# Mutations in a minibinder modelled against a RimJ/RimL family N-acetyltransferase

Target, from *Parvibacter caecicola*: MSSVDERAVALVPCTAEDFEAYYAIRCGKPDIYWMGYTSAPDKDAIRGIFMERLGTVDLAQEGSRKIYMLKAGESTAGWLMLSNLSDGVEVGISLAEDWLGRGLGTEAIRLIKPHAVELGKVVYAQIRDDNVASQRIFLKNGFERTDSYVVKDYPVAGEVKFRRYEYR

Starting binder, 63 residues: VEQSRDRIDLDLRFRDDRFRVTIDRDDPARNARFLVRHRDHRYRIEIDLDRRGRLERVKLRRL

Here is the predicted structure of the unmutated complex.
């Protein structure tokens, strides 16, 4: 029975060699749109931020971040980030445009959840109210919508509301 | 306030309650208005950035 013809993905800790793949995703239309940009972000600025985030490899230390590449075979399908912050462990995810709509987001969050949960804090995401796909991904992984949110004002997009979702 | 190439971290206090809020450097938002539930209270945190992305204003109040 061929019911196991599932697309296999893996989380791989990010290294400096991943920067070009990471930046390519940051330049994709979905990432630009959901991150509140109007065009591709400046590469040197993104490189500096990327390298700063890679400098923290001990995720158990509060204040640290860790980036993972989502691999589908030899292809990079996306990236995820965990941030060990005082109010919890924040999860971020971005999929490359060609990999959207294939269930990879749900699988990626399933894969990263043990890494986040082992830190012993509430795990959370902040998701735009208009990003239904992302909401479904996190809800399928047992996250719950909360009463907490942040409203941000972007130059072109205007006011955008991000709702906090938590996994306990 | 702690700042780095990666982010701005704010450590805010209301009486015995502490709040830490992070603003990522690659977030193009001009301001952020948080509604945070903590214990039996709700708090509003308002953060304004100048056009260079530097912290210009911070307010914290209990609702």
């Amino acid at each position: 029975m061929s019911s196991v013809d599932e697309r296999a993905v893996a989380l791989v800790p990010c290294t400096a060699e991943d920067f070009e793949a990471y930046y390519a995703i940051r330049c994709g239309k979905p990432d630009i749109y959901w991150m509140g940009y109007t065009s591709a972000p400046d590469k040197d600025a993104i490189r500096g931020i990327f390298m700063e985030r890679l400098g923290t490899v001990d995720l158990a230390q509060e204040g640290s971040r860790k980036i993972y590449m989502l691999k589908a075979g030899e292809s990079t399908a996306g990236w995820l980030m965990l941030s060990n912050l005082s109010d919890g462990v924040e999860v971020g995810i971005s999929l490359a445009e060609d990999w959207l709509g294939r269930g990879l987001g749900t699988e990626a969050i399933r894969l990263i959840k043990p890494h986040a949960v082992e830190l012993g804090k509430v795990v959370y995401a902040q998701i735009r109210d208009d990003n239904v796909a992302s909401q479904r991904i996190f809800l399928k992984n047992g996250f719950e919508r909360t009463d907490s949110y942040v409203v941000k004002d972007y130059p072109v997009a205007g006011e955008v509301k991000f709702r906090r979702y938590e996994y306990r | 306030v702690e700042q780095s190439r990666d982010r701005i971290d704010l450590d805010l206090r209301f009486r015995d309650d502490r709040f830490r809020v992070t603003i990522d450097r690659d977030d193009p938002a001009r301001n952020a208005r948080f509604l945070v539930r903590h214990r039996d209270h709700r708090y509003r945190i308002e953060i304004d950035l100048d056009r260079r992305g530097r912290l210009e204003r911070v307010k914290l109040r209990r609702l």

The site had two main parts. The binder's third strand paired with the target strand running from Y149 to D153, while its loops and first two strands met a charged patch around target R26, E52, R53 and R65. All structures and binding outcomes were computed, and none came from experiment. Each variant was built on and compared with the best design so far, called the reference.

## The paired strand and its supports

Variant 1 was F34->E, at a third-strand residue that packed on target V150. Computed binding went down. The glutamate still reached V150, but a carboxylate was probably a poorer partner for valine than an aromatic ring.

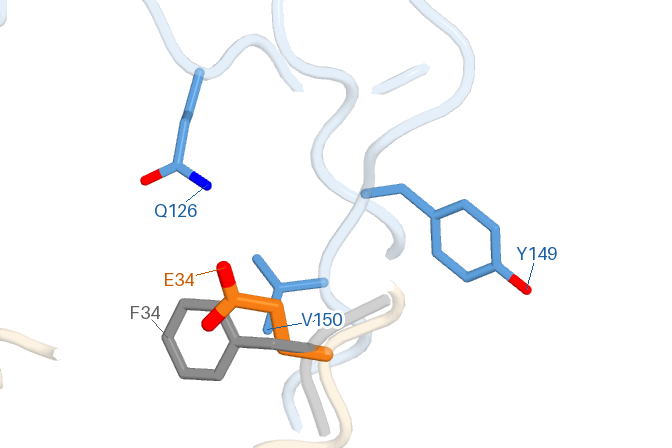
F34->E beside target Q126, Y149 and V150, with the old side chain gray, the new one orange and target residues blue. Dashes in these pictures mark polar contacts in a single prediction; the discussion ignores those that don't recur across predictions.

Variant 2 combined D6->G + R30->K + R33->E. Binder D6, in a loop, formed salt bridges with target R53 and R65, while R30 and R33, on the paired strand, bridged to target D153 and E159, respectively. Computed binding fell sharply, and no reliable pose emerged. Removing the aspartate and placing an acid near E159 were both plausible causes.

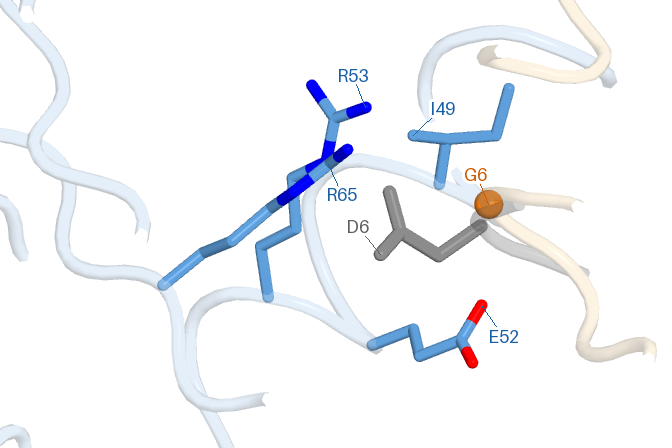
D6->G with target I49, E52, R53 and R65.

Variant 3, F19->L, changed a second-strand residue with no lasting target contact. It ranked higher and became the reference. Leucine made no steady contact either, but binder R33 now packed on target V151 and R42 hydrogen-bonded to the backbone of target D147, while R30 left target P155. The effect was presumably indirect.

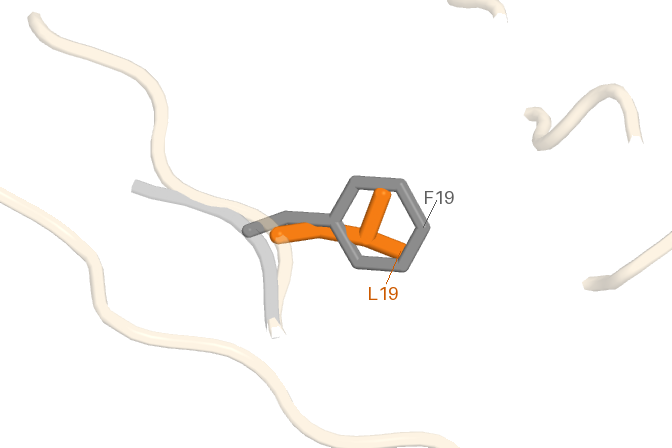
F19->L, with no target residue near enough to be drawn.

Variant 4 carried R5->M + D6->T + F34->Y. In the reference, R5 lay against target G48 and E52, D6 paired with target R53 and R65, and F34 covered target V150. The set was predicted to weaken binding greatly. Y34 stayed on V150, but M5 only grazed E52, and T6 rested on target I49 and E52 without the salt bridges. The lost charge pairing was a likely, though not isolated, cause.

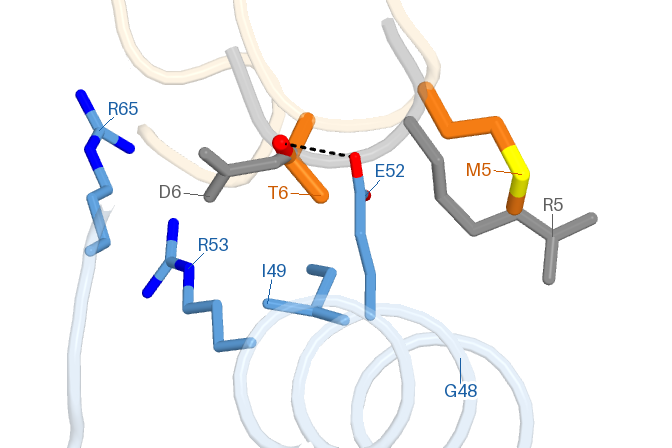
D6->T and R5->M with target G48, I49, E52, R53 and R65.

Variant 5 was Q3->E + N31->K + R37->P. Binder Q3 had no steady partner, N31 shared a backbone hydrogen bond with target D153, and R37 bridged to target D147 and bonded through its backbone to S148. Computed binding barely moved, and the reference stayed. E3 remained free, K31 kept the backbone bond, and P37 packed on D147 and S148. Binder L35 gained a backbone bond to S148, perhaps offsetting the one lost.

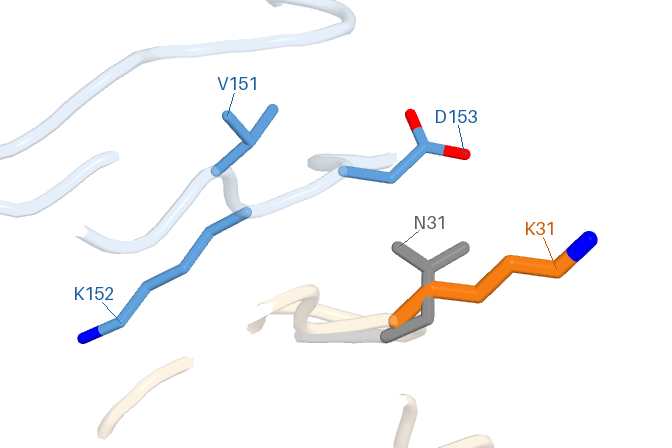
N31->K with target V151, K152 and D153.

## The loops and the charged patch

Variant 6, A29->K, altered a loop alanine lying against target K152 and Y154. It ranked far lower and could not be placed with confidence. A long, positive side chain probably crowded this spot and repelled K152.

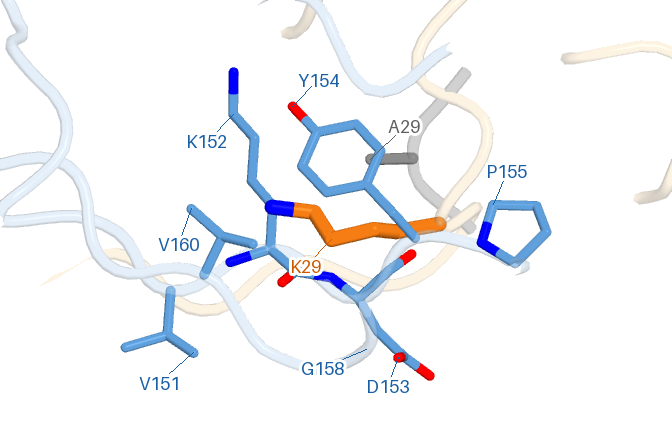
A29->K, laid onto the reference pose, near target K152, D153, Y154 and P155.

Variant 7 combined D24->Q + D26->Y + R37->L. Second-strand D24 formed a salt bridge with target R65, loop residue D26 with target R26 and R53, and R37 with target D147. The combination was predicted to be very harmful, and the pose became uncertain. Neutralizing the acids probably left the target's arginines short of partners.

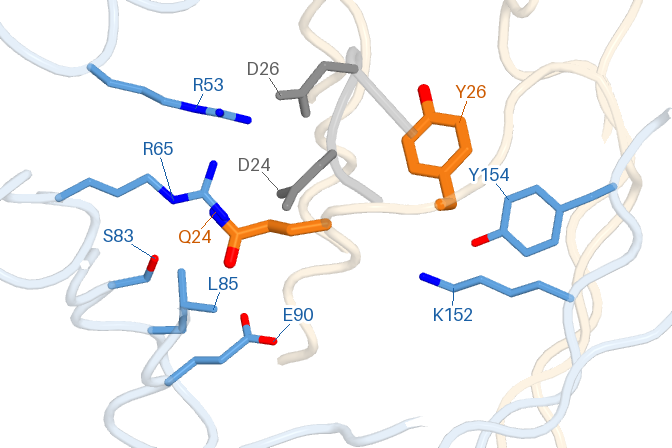
D26->Y and D24->Q, laid onto the reference pose, near target R53, R65, K152 and Y154.

Variant 8 was R20->M + D26->Q + D27->Y. Second-strand R20 paired with target E62 and touched S86, D26 held target R26 and R53, and its neighbor D27 bridged to target K152 and hydrogen-bonded to Y154. Computed binding dropped steeply, with no dependable pose. Every mutation removed a charge complementary to the target, so any could have contributed.

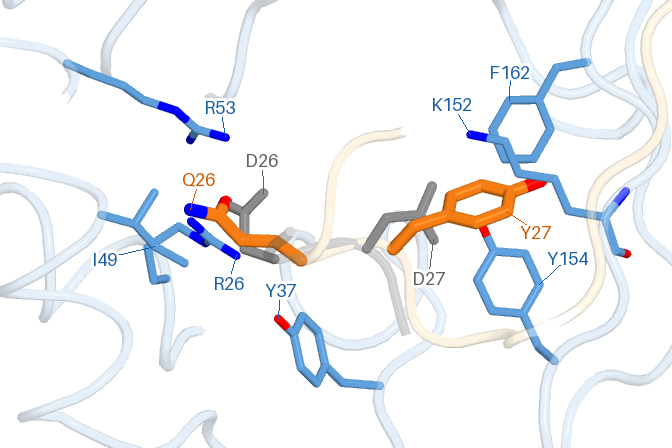
D26->Q and D27->Y, laid onto the reference pose, near target R26, R53, K152 and Y154.

Variant 9 carried R5->I + P28->Q + R42->L. Binder R5 touched target G48 and E52, loop residue P28 nestled against target G36, Y37 and Y154, and fourth-strand R42 bridged to target D147. It ranked much lower. Q28 retained only Y37, I5 and L42 hardly reached the target, and binder D6 lost its packing on the charged patch. Proline's compact, rigid ring may have helped seat the loop, though its share was unresolved.

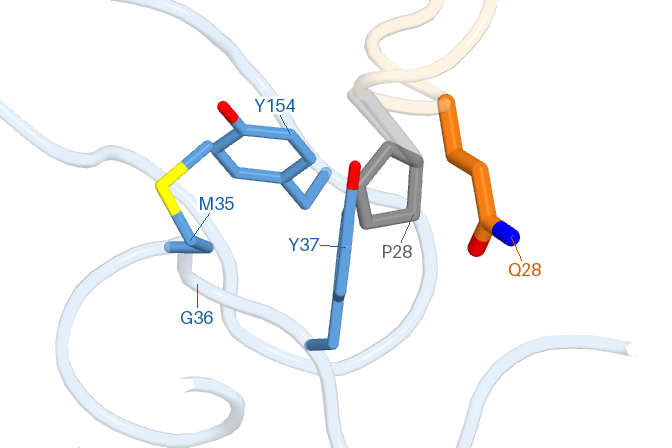
P28->Q with target M35, G36, Y37 and Y154.

## Along the strand edge

Variant 10 was R30->Y + F34->H + R42->L. Binder R30 shared a backbone bond with target D153, F34 packed on target V150, and R42 paired with target D147. Binding was predicted to weaken. Y30 kept its bond and added packing on target D153, Y154 and P155, and H34 stayed on V150. However, L42 gave up the D147 bridge and binder D26 lost its bridge to target R53, losses that may have outweighed the added packing.

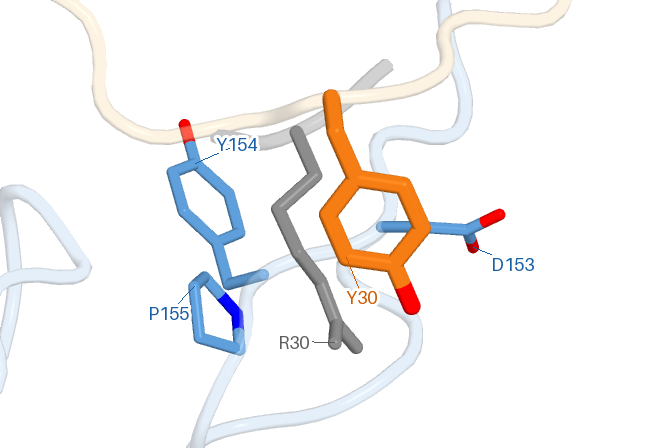
R30->Y with target D153, Y154 and P155.

Variant 11, L35->Y, changed a strand residue that packed on target Y149 and paired with its backbone. It ranked about level and was not kept. Tyrosine preserved both interactions, suggesting that either side chain served, and a new bridge from binder D24 to target R53 brought no evident gain.

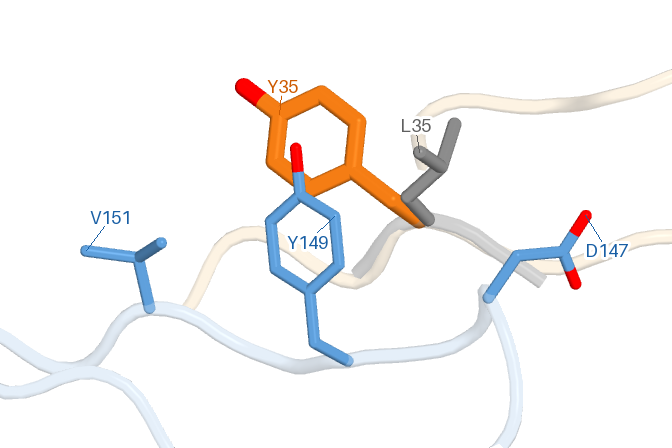
L35->Y with target D147, Y149 and V151.

Variant 12 tested R37->L alone, at the arginine contacting target D147 and S148. It was predicted to be harmless but no better, and was set aside. Leucine packed on D147 and kept the backbone bond to S148. The salt bridge thus seemed dispensable, which pointed to the aspartate mutations in variant 7.

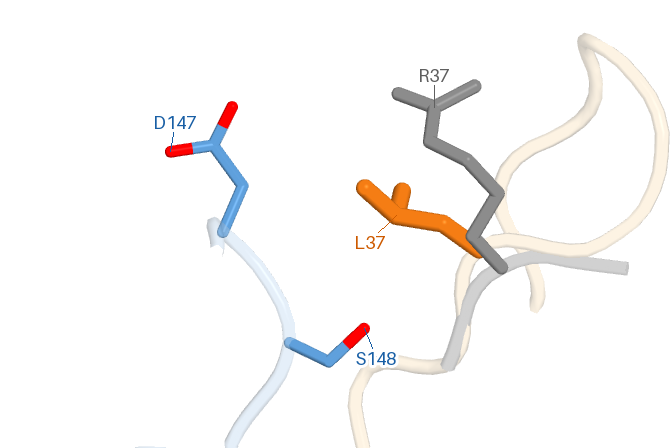
R37->L with target D147 and S148.

Variant 13 combined R30->Y + N31->K + R37->N. Binder R30 and N31 both bonded to the backbone of target D153, and R37 bridged to target D147. Computed binding went up, and this became the reference. Y30 spread over target D153, Y154 and P155, K31 packed on D153, N37 hydrogen-bonded to D147, and binder R33 gained a bridge to D153. Fuller coverage of this end of the strand may have helped, but no mutation was isolated.

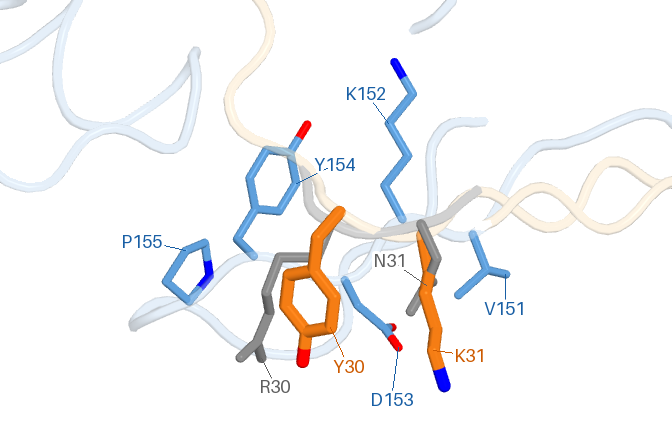
R30->Y and N31->K with target V151, K152, D153, Y154 and P155.

Variant 14 repeated L35->Y on the new reference, where leucine still lay on target Y149. Computed binding was essentially unchanged, so leucine stayed. Tyrosine again reproduced the packing and backbone bond, apparently adding nothing useful.

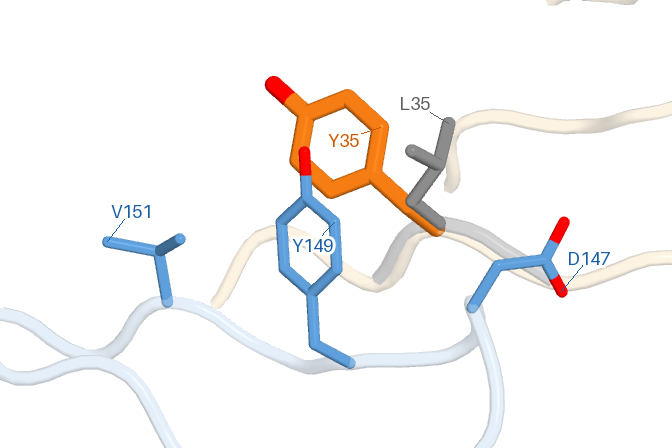
L35->Y with target D147, Y149 and V151.

Variant 15, A32->Y, replaced a strand alanine that only brushed target V150, V151 and K152. It was predicted to strengthen binding and was carried forward. The tyrosine packed on V150 and K152, probably covering nonpolar surface beyond alanine's reach. Farther away, binder S4 and the backbone of R5 gained hydrogen bonds to target E52.

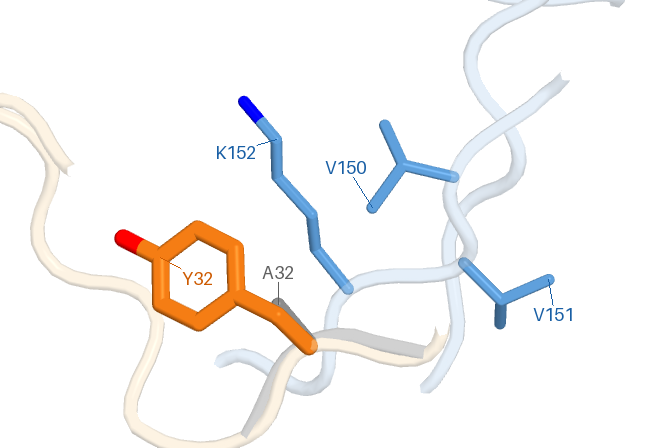
A32->Y with target V150, V151 and K152.

## Around the basic residues

Variant 16 was R7->W + D26->H + D27->A. First-strand R7 hydrogen-bonded to the backbone of target G63, close to the like-charged R65, while D26 bridged to target R26 and R53, and D27 to target K152. It ranked far lower and lacked a trustworthy pose. Any relief of repulsion near R65 was probably outweighed by the lost acids, although tryptophan's bulk could also have interfered.

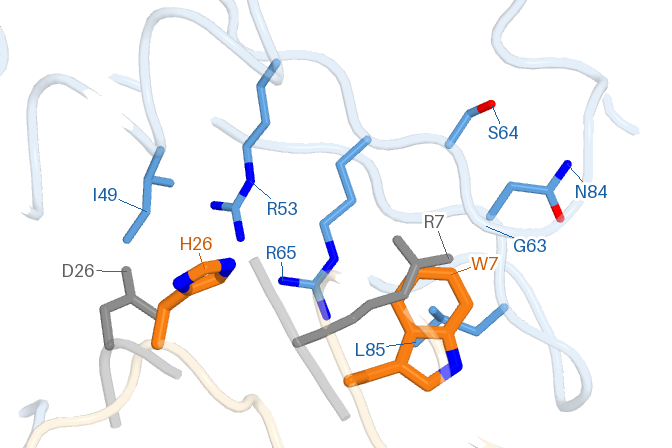
D26->H and R7->W, laid onto the reference pose, near target I49, R53, G63 and R65.

## What the predictions favor

The best design was variant 15, carrying F19->L + R30->Y + N31->K + A32->Y + R37->N. It ranked far above the start, with a confidently predicted interface.

Final binder: VEQSRDRIDLDLRFRDDRLRVTIDRDDPAYKYRFLVNHRDHRYRIEIDLDRRGRLERVKLRRL

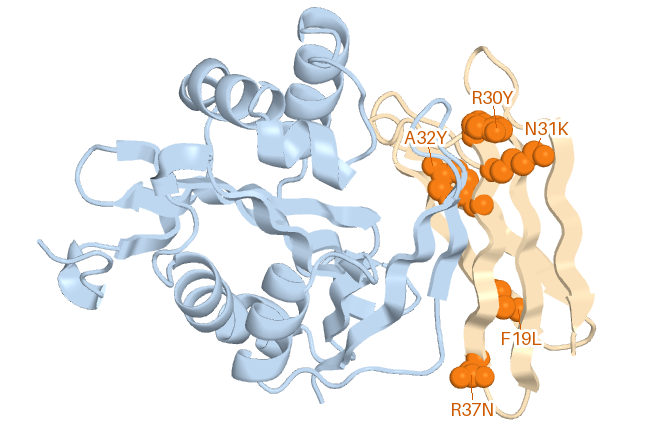
The final complex, with the target pale blue, the binder pale orange and side chains that differ from the start as orange spheres.

The predictions favored a binder strand paired with target Y149 to D153, with aromatic side chains at binder positions 32 and 34 over target V150. Y30, K31 and N37 helped as a set, and leucine was preferred to phenylalanine at 19, away from the interface. Position 35 accepted leucine or tyrosine, and 37 did not need a charge.

They also favored acids at binder positions 6, 24, 26 and 27, facing target R26, R53, R65 and K152, along with compact P28 and A29 against target Y154 and arginines at 33 and 42 near target acids. Apart from position 29, these preferences rested on combined mutations. The changes to avoid were lysine at 29, glutamate at 34 and removal of the acids facing the target's basic residues.